Interviewer: The target is a DUF551 domain-containing protein: MIDEKKITEASDAYIGYPKEVDEGVETSMRRDAFRAGVEWFKQALWHDASEEPQVAKQILVQWLNEGEVDYEVDWVYPGVDWCIYVKNNNIIKWCYIDNLH

The starting nanobody, numbered sequentially along its chain, is: QVQLQESGGGLVQAGGSLRLSCAASGRTDIVGIMGWFRQAPGKEREFVATVRLKNGKTVYADFVKGRFTLSRDNAKNMVYLQMNSLKPEDTAVYYCGASRDDPLSPDPDDYDYWGQGTQVTVSS

Predicted complex (target, then binder):
Amino acid sequence: MIDEKKITEASDAYIGYPKEVDEGVETSMRRDAFRAGVEWFKQALWHDASEEPQVAKQILVQWLNEGEVDYEVDWVYPGVDWCIYVKNNNIIKWCYIDNLH
Amino acid sequence: QVQLQESGGGLVQAGGSLRLSCAASGRTDIVGIMGWFRQAPGKEREFVATVRLKNGKTVYADFVKGRFTLSRDNAKNMVYLQMNSLKPEDTAVYYCGASRDDPLSPDPDDYDYWGQGTQVTVSS
Repeated sequence: MIDEKKITEASDAYIGYPKEVDEGVETSMRRDAFRAGVEWFKQALWHDASEEPQVAKQILVQWLNEGEVDYEVDWVYPGVDWCIYVKNNNIIKWCYIDNLH
Repeated sequence: QVQLQESGGGLVQAGGSLRLSCAASGRTDIVGIMGWFRQAPGKEREFVATVRLKNGKTVYADFVKGRFTLSRDNAKNMVYLQMNSLKPEDTAVYYCGASRDDPLSPDPDDYDYWGQGTQVTVSS
């Protein structure tokens, strides 16, 4: 899990120094833009279950395993019914493993 | 050493239902997935459905269209294929397959053990 401490450390590295109480408006806007980019990527990484992945890709799925949120890596094979896979296994969202590097 | 035995095949009219069973015996502790394939005369073995035994996650072939339901009973080392709304094109020998690995694979080459098959015939 990417936490606020790591985001702050990455923002500080991008800016070149830790946040200061009296830093100027331009530096503050650069920190805001960095964090907006992080939020965009977190949202763009995950796909809603209604979106069917490309075949011959590995995906990380978030699903309900007997009522508990769980994660598994599955391979997307051609000829498999995605809609039924989502419905029967309560798939919530997924991401391509390739996008995690 | 895993042995698989299918049962429940037979003759049924179009629109009817059948329930296939597959019993696993031997070293069942090493099996990660069990699934069903079918083969009509002159055709290649075709994926139907498979289940990951540790958590019950399933995948189905596109042609199933919600007509079949795969379930498991780990206590009895059984999987079941409930086939509803059967059509003449569902006529085939149905094979149970098992793999030591646990990817939910539709590829018959990923399955290590096979049963002898059970005939399903759907008349119009």

Designer: Every structure and outcome here is a computed prediction, with no binding measurements behind it.

Interviewer: The binder's Thr58, in CDR2, hydrogen-bonds through its backbone to the target's Asn89. Does Thr58Gln leave predicted binding better or worse?

Designer: Worse. The variant has no reliable pose, so its contacts are unknown. A longer, more flexible side chain may fit poorly against this target helix.

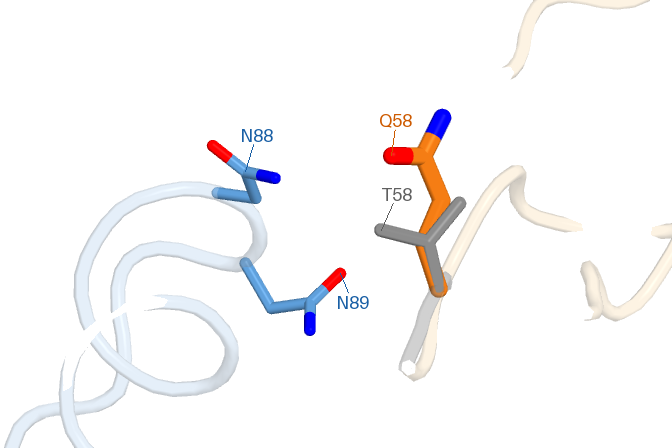
Thr58Gln beside target Asn88 and Asn89, with the old side chain gray, the new one orange and target residues blue. Throughout, dashed lines are the polar contacts of just the one model drawn; the text follows the consensus of the predictions, so the two can differ.

Interviewer: In CDR3, Ser105 rests against the target's Tyr77, which Asp110 only grazes. Does Ser105Gln/Asp110Tyr favour or disfavour binding?

Designer: It is predicted to disfavour binding, again without a trustworthy pose. Both side chains grow, perhaps disturbing the loop, but neither can be blamed individually.

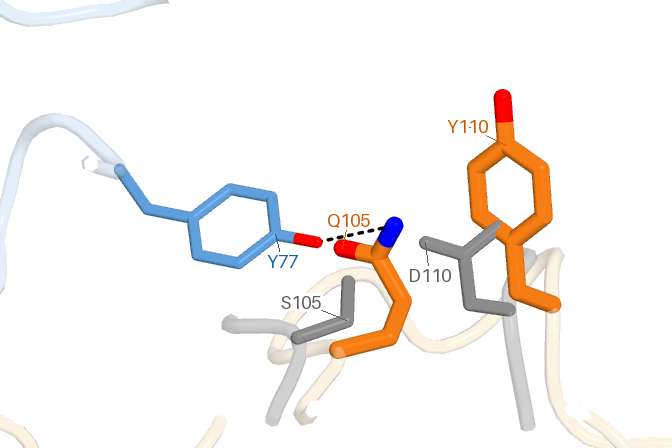
Ser105Gln/Asp110Tyr with target Tyr77.

Interviewer: Val59, in CDR2, packs against the target's Val80 and Tyr85. What would you expect Val59Phe to do to binding?

Designer: Probably strengthen it, and this becomes the working design. Phenylalanine keeps both contacts and reaches target Tyr77, suggesting that its ring fills a hydrophobic patch that valine only partly covers. The binder's Thr58 also gains a side-chain hydrogen bond to Asn89, while Ser105 stops packing against Tyr77.

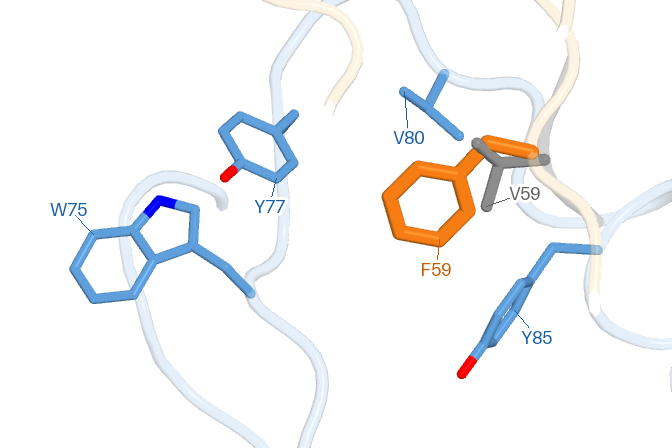
Val59Phe among target Trp75, Tyr77, Val80 and Tyr85.

Interviewer: Asp107, in CDR3, has no consistent contact with the target. Is Asp107Tyr a gain, a loss or neutral?

Designer: A predicted gain, so it joins Phe59 in the working design. The new tyrosine packs against the target's Tyr77, plausibly adding buried aromatic surface. Removing a negative charge near an acidic target may also help.

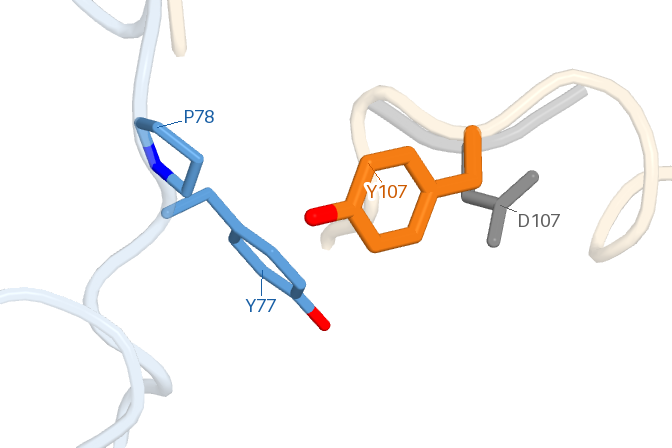
Asp107Tyr near target Tyr77 and Pro78.

Interviewer: Lys57, in CDR2, lies against the target's Trp63, Tyr85 and Asn89 and forms salt bridges with Glu72 and Asp74. Would you expect Lys57Arg to loosen the binder's hold?

Designer: Yes, the modelled hold loosens greatly, and no dependable pose emerges. The charge is conserved, so I suspect shape: arginine's broad, polar tip may not fit between those aromatic residues.

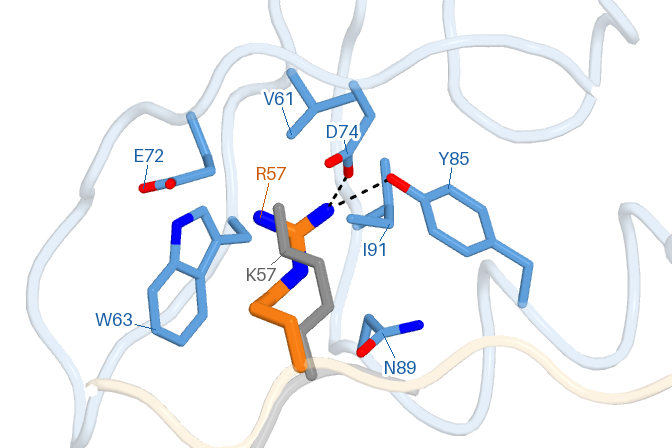
Lys57Arg amid target Trp63, Glu72, Asp74, Tyr85 and Asn89.

Interviewer: Thr58 now bonds to the target's Asn89 through both backbone and side chain. Does binding survive Thr58Val intact?

Designer: No, predicted binding weakens sharply. The backbone bond remains and the binder's Tyr60 picks up target Asn88, but the side-chain bond disappears. Valine has almost the same shape as threonine, which points to the hydroxyl as the important feature.

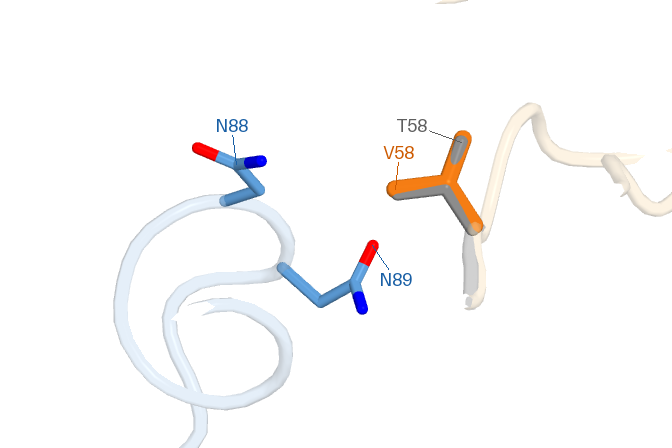
Thr58Val beside target Asn88 and Asn89.

Interviewer: Pro106, in CDR3, sits against the target's Tyr77 and Val80. Does Pro106Tyr bind better or worse than the working design?

Designer: Far worse, by prediction, although tyrosine touches the same residues. The binder's Phe59 trades Tyr77 for Asp74, and its Pro103 meets target Trp75. The larger ring may displace Phe59, and the loop may miss proline's rigidity.

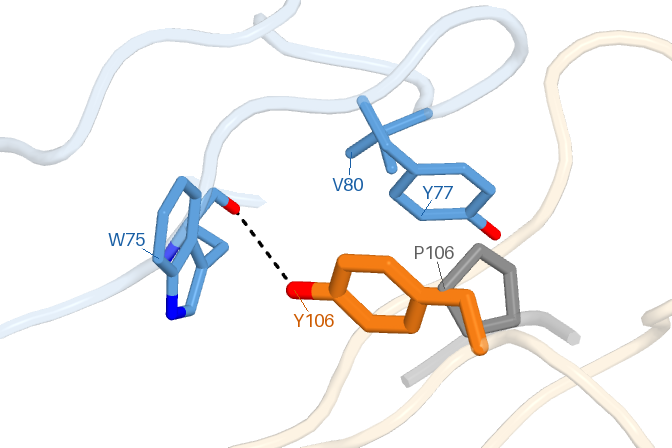
Pro106Tyr with target Trp75, Tyr77 and Val80.

Interviewer: Lys57 still has its salt bridges to target Glu72 and Asp74 and its packing around Trp63, while Pro103 in CDR3 makes no lasting contact. Is Lys57Ile/Pro103Ser favourable or unfavourable?

Designer: It is predicted to favour binding, and both substitutions enter the working design. Ile57 packs against the target's Trp63, Glu72 and Asn89, giving up the salt bridges and Tyr85. Ser103 makes no lasting contact either, and the binder's Phe59 adds Asp74. A compact hydrophobic group may suit Trp63 without the cost of burying a charge, but serine could help through the loop, so the credit cannot be divided.

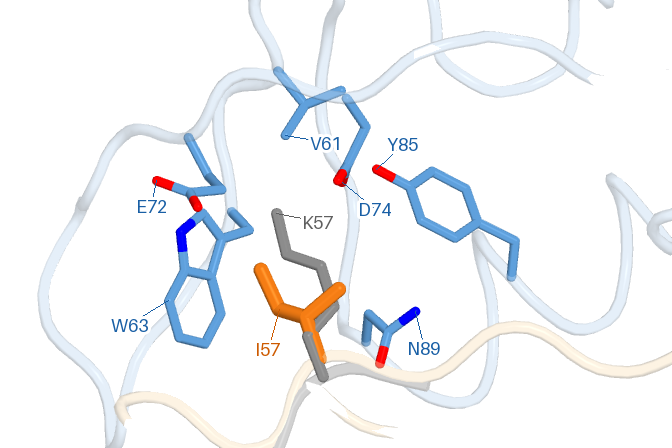
Lys57Ile amid target Trp63, Glu72, Asp74, Tyr85 and Asn89.

Interviewer: Phe59 now contacts the target's Asp74, Tyr77, Val80 and Tyr85. What should Phe59Arg do to binding strength?

Designer: Probably weaken it a great deal. Arginine keeps Tyr77 and Val80 and hydrogen-bonds to the backbone of target Trp75, but loses Asp74 and Tyr85. The binder's Lys54 gains a salt bridge to Glu72, while its Arg52 stops packing there. New polar contacts apparently cannot replace a ring in this hydrophobic patch.

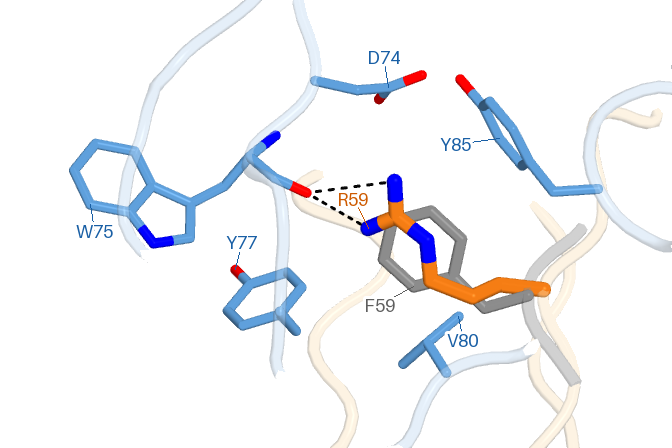
Phe59Arg among target Asp74, Trp75, Tyr77, Val80 and Tyr85.

Interviewer: Arg52, in CDR2, lies along the target's Glu72 and forms salt bridges with it and Asp74. How would you label Arg52His: gain, loss or neutral?

Designer: A large predicted loss, with no credible pose. Histidine is shorter and mostly uncharged, so it probably cannot engage both acids on that strand.

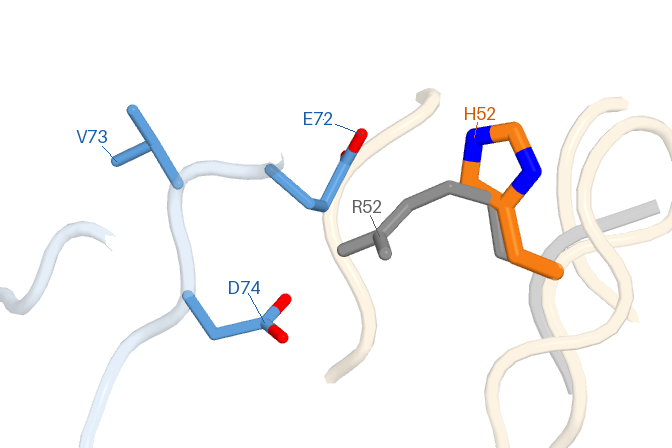
Arg52His facing target Glu72, Val73 and Asp74.

Interviewer: Arg52 pairs with those target acids, and Asn55, also in CDR2, rests on the target's Trp63. Would Arg52Ile/Asn55Leu loosen the hold?

Designer: Yes, the predicted hold is much looser, and the binder's placement is uncertain. Isoleucine cannot form salt bridges, which could be explanation enough. Leucine's own effect is unknown.

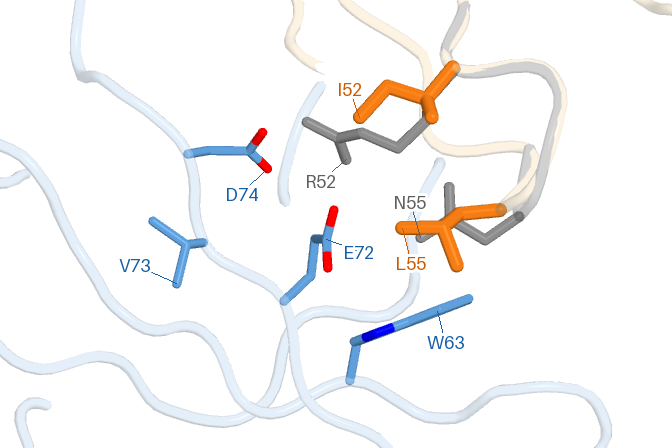
Arg52Ile/Asn55Leu laid onto the earlier design's pose, with target Trp63, Glu72, Val73 and Asp74.

Interviewer: Thr58 retains its backbone and side-chain bonds to target Asn89. Does binding come through Thr58Leu intact?

Designer: No, it is predicted to weaken. Only the backbone bond remains, as with valine. Since polar glutamine also falls short, the position seems to want a short side chain with a well-placed hydroxyl.

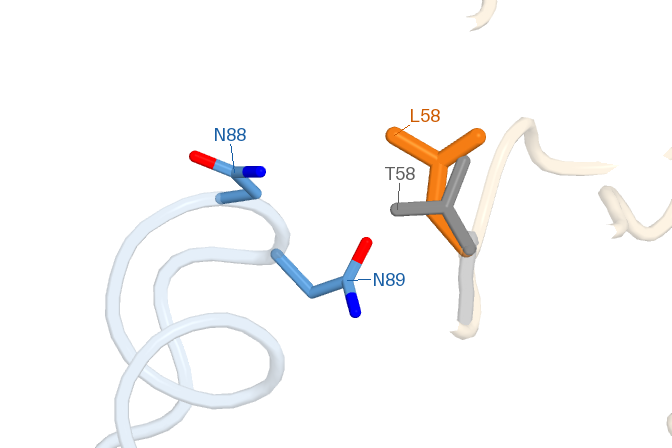
Thr58Leu beside target Asn88 and Asn89.

Interviewer: Does Arg52Thr, replacing the partner of target Glu72 and Asp74, leave binding better or worse?

Designer: Much worse in the prediction, and no pose can be trusted. Threonine is polar but short and neutral. Every replacement here suggests that the acids need arginine's reach and charge.

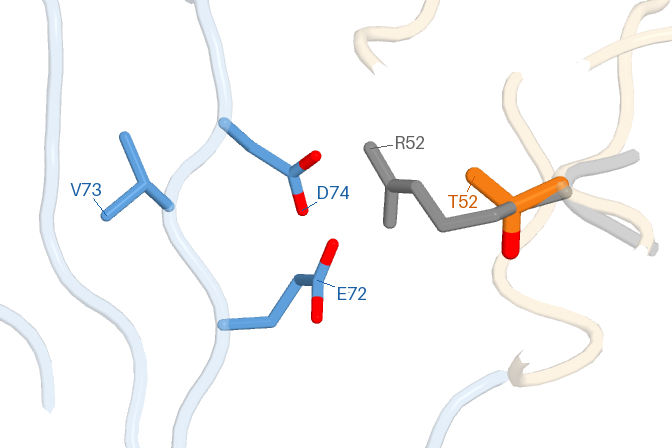
Arg52Thr facing target Glu72, Val73 and Asp74.

Interviewer: Phe59 spans the target's Asp74, Tyr77, Val80 and Tyr85. Does Phe59His favour or disfavour binding?

Designer: It strongly disfavours predicted binding. Histidine keeps all but Asp74. The binder's Lys54 gains a salt bridge to Glu72 and its Ser103 a backbone hydrogen bond to Tyr77, while Arg52 loses its packing on Glu72. A smaller, more polar ring probably buries less favourably here.

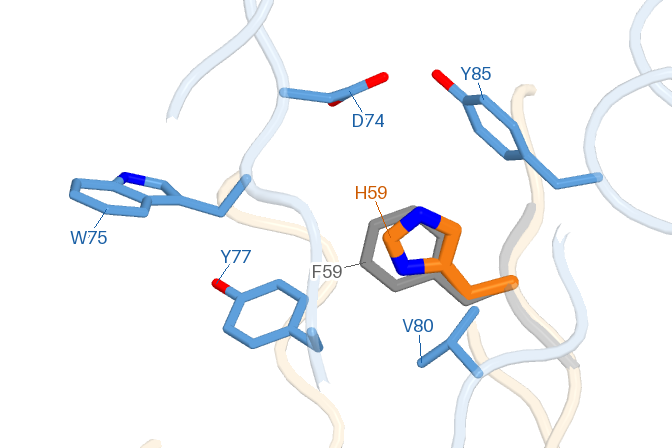
Phe59His among target Asp74, Trp75, Tyr77, Val80 and Tyr85.

Interviewer: What would you expect from Phe59Tyr, which adds a hydroxyl to the ring in that same patch?

Designer: Probably weaker binding. Tyrosine preserves all of phenylalanine's contacts and adds a hydrogen bond to the backbone of target Trp75, so the contacts alone don't explain it. Perhaps taking the hydroxyl out of water costs more than the bond returns.

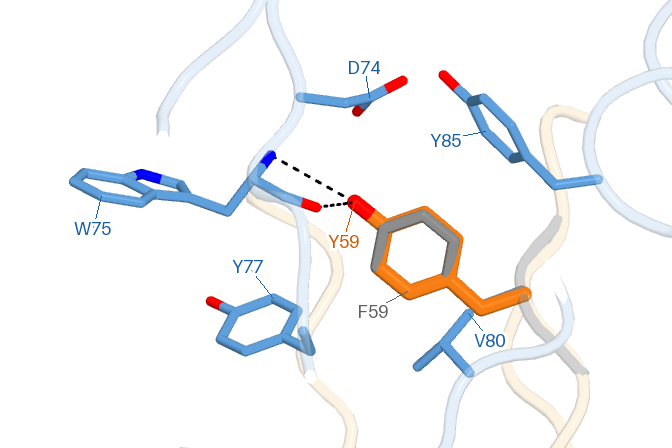
Phe59Tyr among target Asp74, Trp75, Tyr77, Val80 and Tyr85.

Interviewer: Ser105, in CDR3, now only brushes the target's Tyr77. Is Ser105Leu a gain, a loss or neutral?

Designer: A large computed loss. Leucine also just skims Tyr77, and the binder's Leu104 gains a backbone hydrogen bond to it. Those contacts don't account for the drop, though a small residue may be needed for the loop's shape.

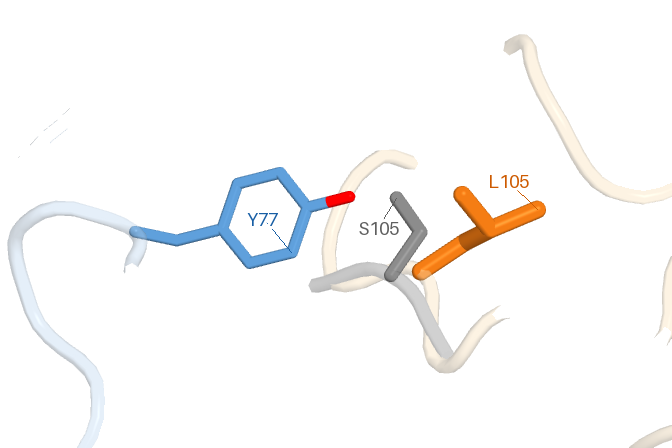
Ser105Leu near target Tyr77.

Interviewer: Which design is best overall?

Designer: The one carrying Lys57Ile/Val59Phe/Pro103Ser/Asp107Tyr, which has a confidently modelled interface and is predicted to bind far better than the start: QVQLQESGGGLVQAGGSLRLSCAASGRTDIVGIMGWFRQAPGKEREFVATVRLKNGITFYADFVKGRFTLSRDNAKNMVYLQMNSLKPEDTAVYYCGASRDDSLSPYPDDYDYWGQGTQVTVSS

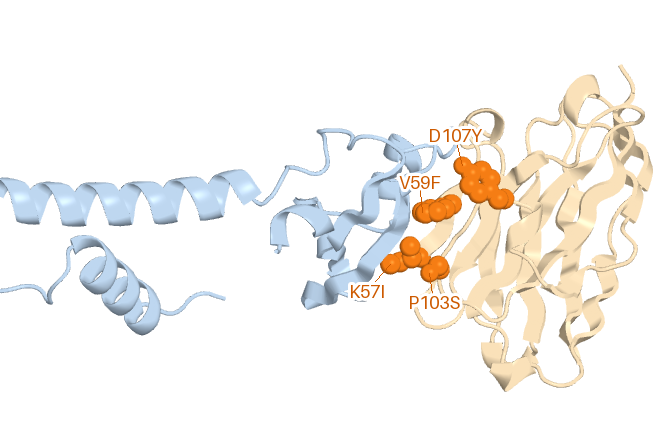
The whole final complex, with the target pale blue, the binder pale orange and side chains that differ from the start as orange spheres.

Interviewer: What does this target want from a binder?

Designer: The predictions favour an interface carried mainly by CDR2. They want arginine at binder position 52 for the target's Glu72 and Asp74, threonine at 58 for Asn89, and phenylalanine at 59 for the patch of Tyr77, Val80 and Tyr85. Isoleucine at 57 suits the target's Trp63, though it is supported only together with Ser103. In CDR3, Pro106 and Tyr107 cover target Tyr77. The framework's Tyr60 and Asp62 make backbone hydrogen bonds to target Asp81 and Gly79 respectively, but their importance is untested.

The predictions argue against shortening or neutralising binder residue 52, putting arginine at 57, replacing Thr58, adding polarity at 59, or enlarging 105 or 106. An extra hydrogen bond or salt bridge does not by itself improve a design, and fit to the target's aromatic surface appears to matter more.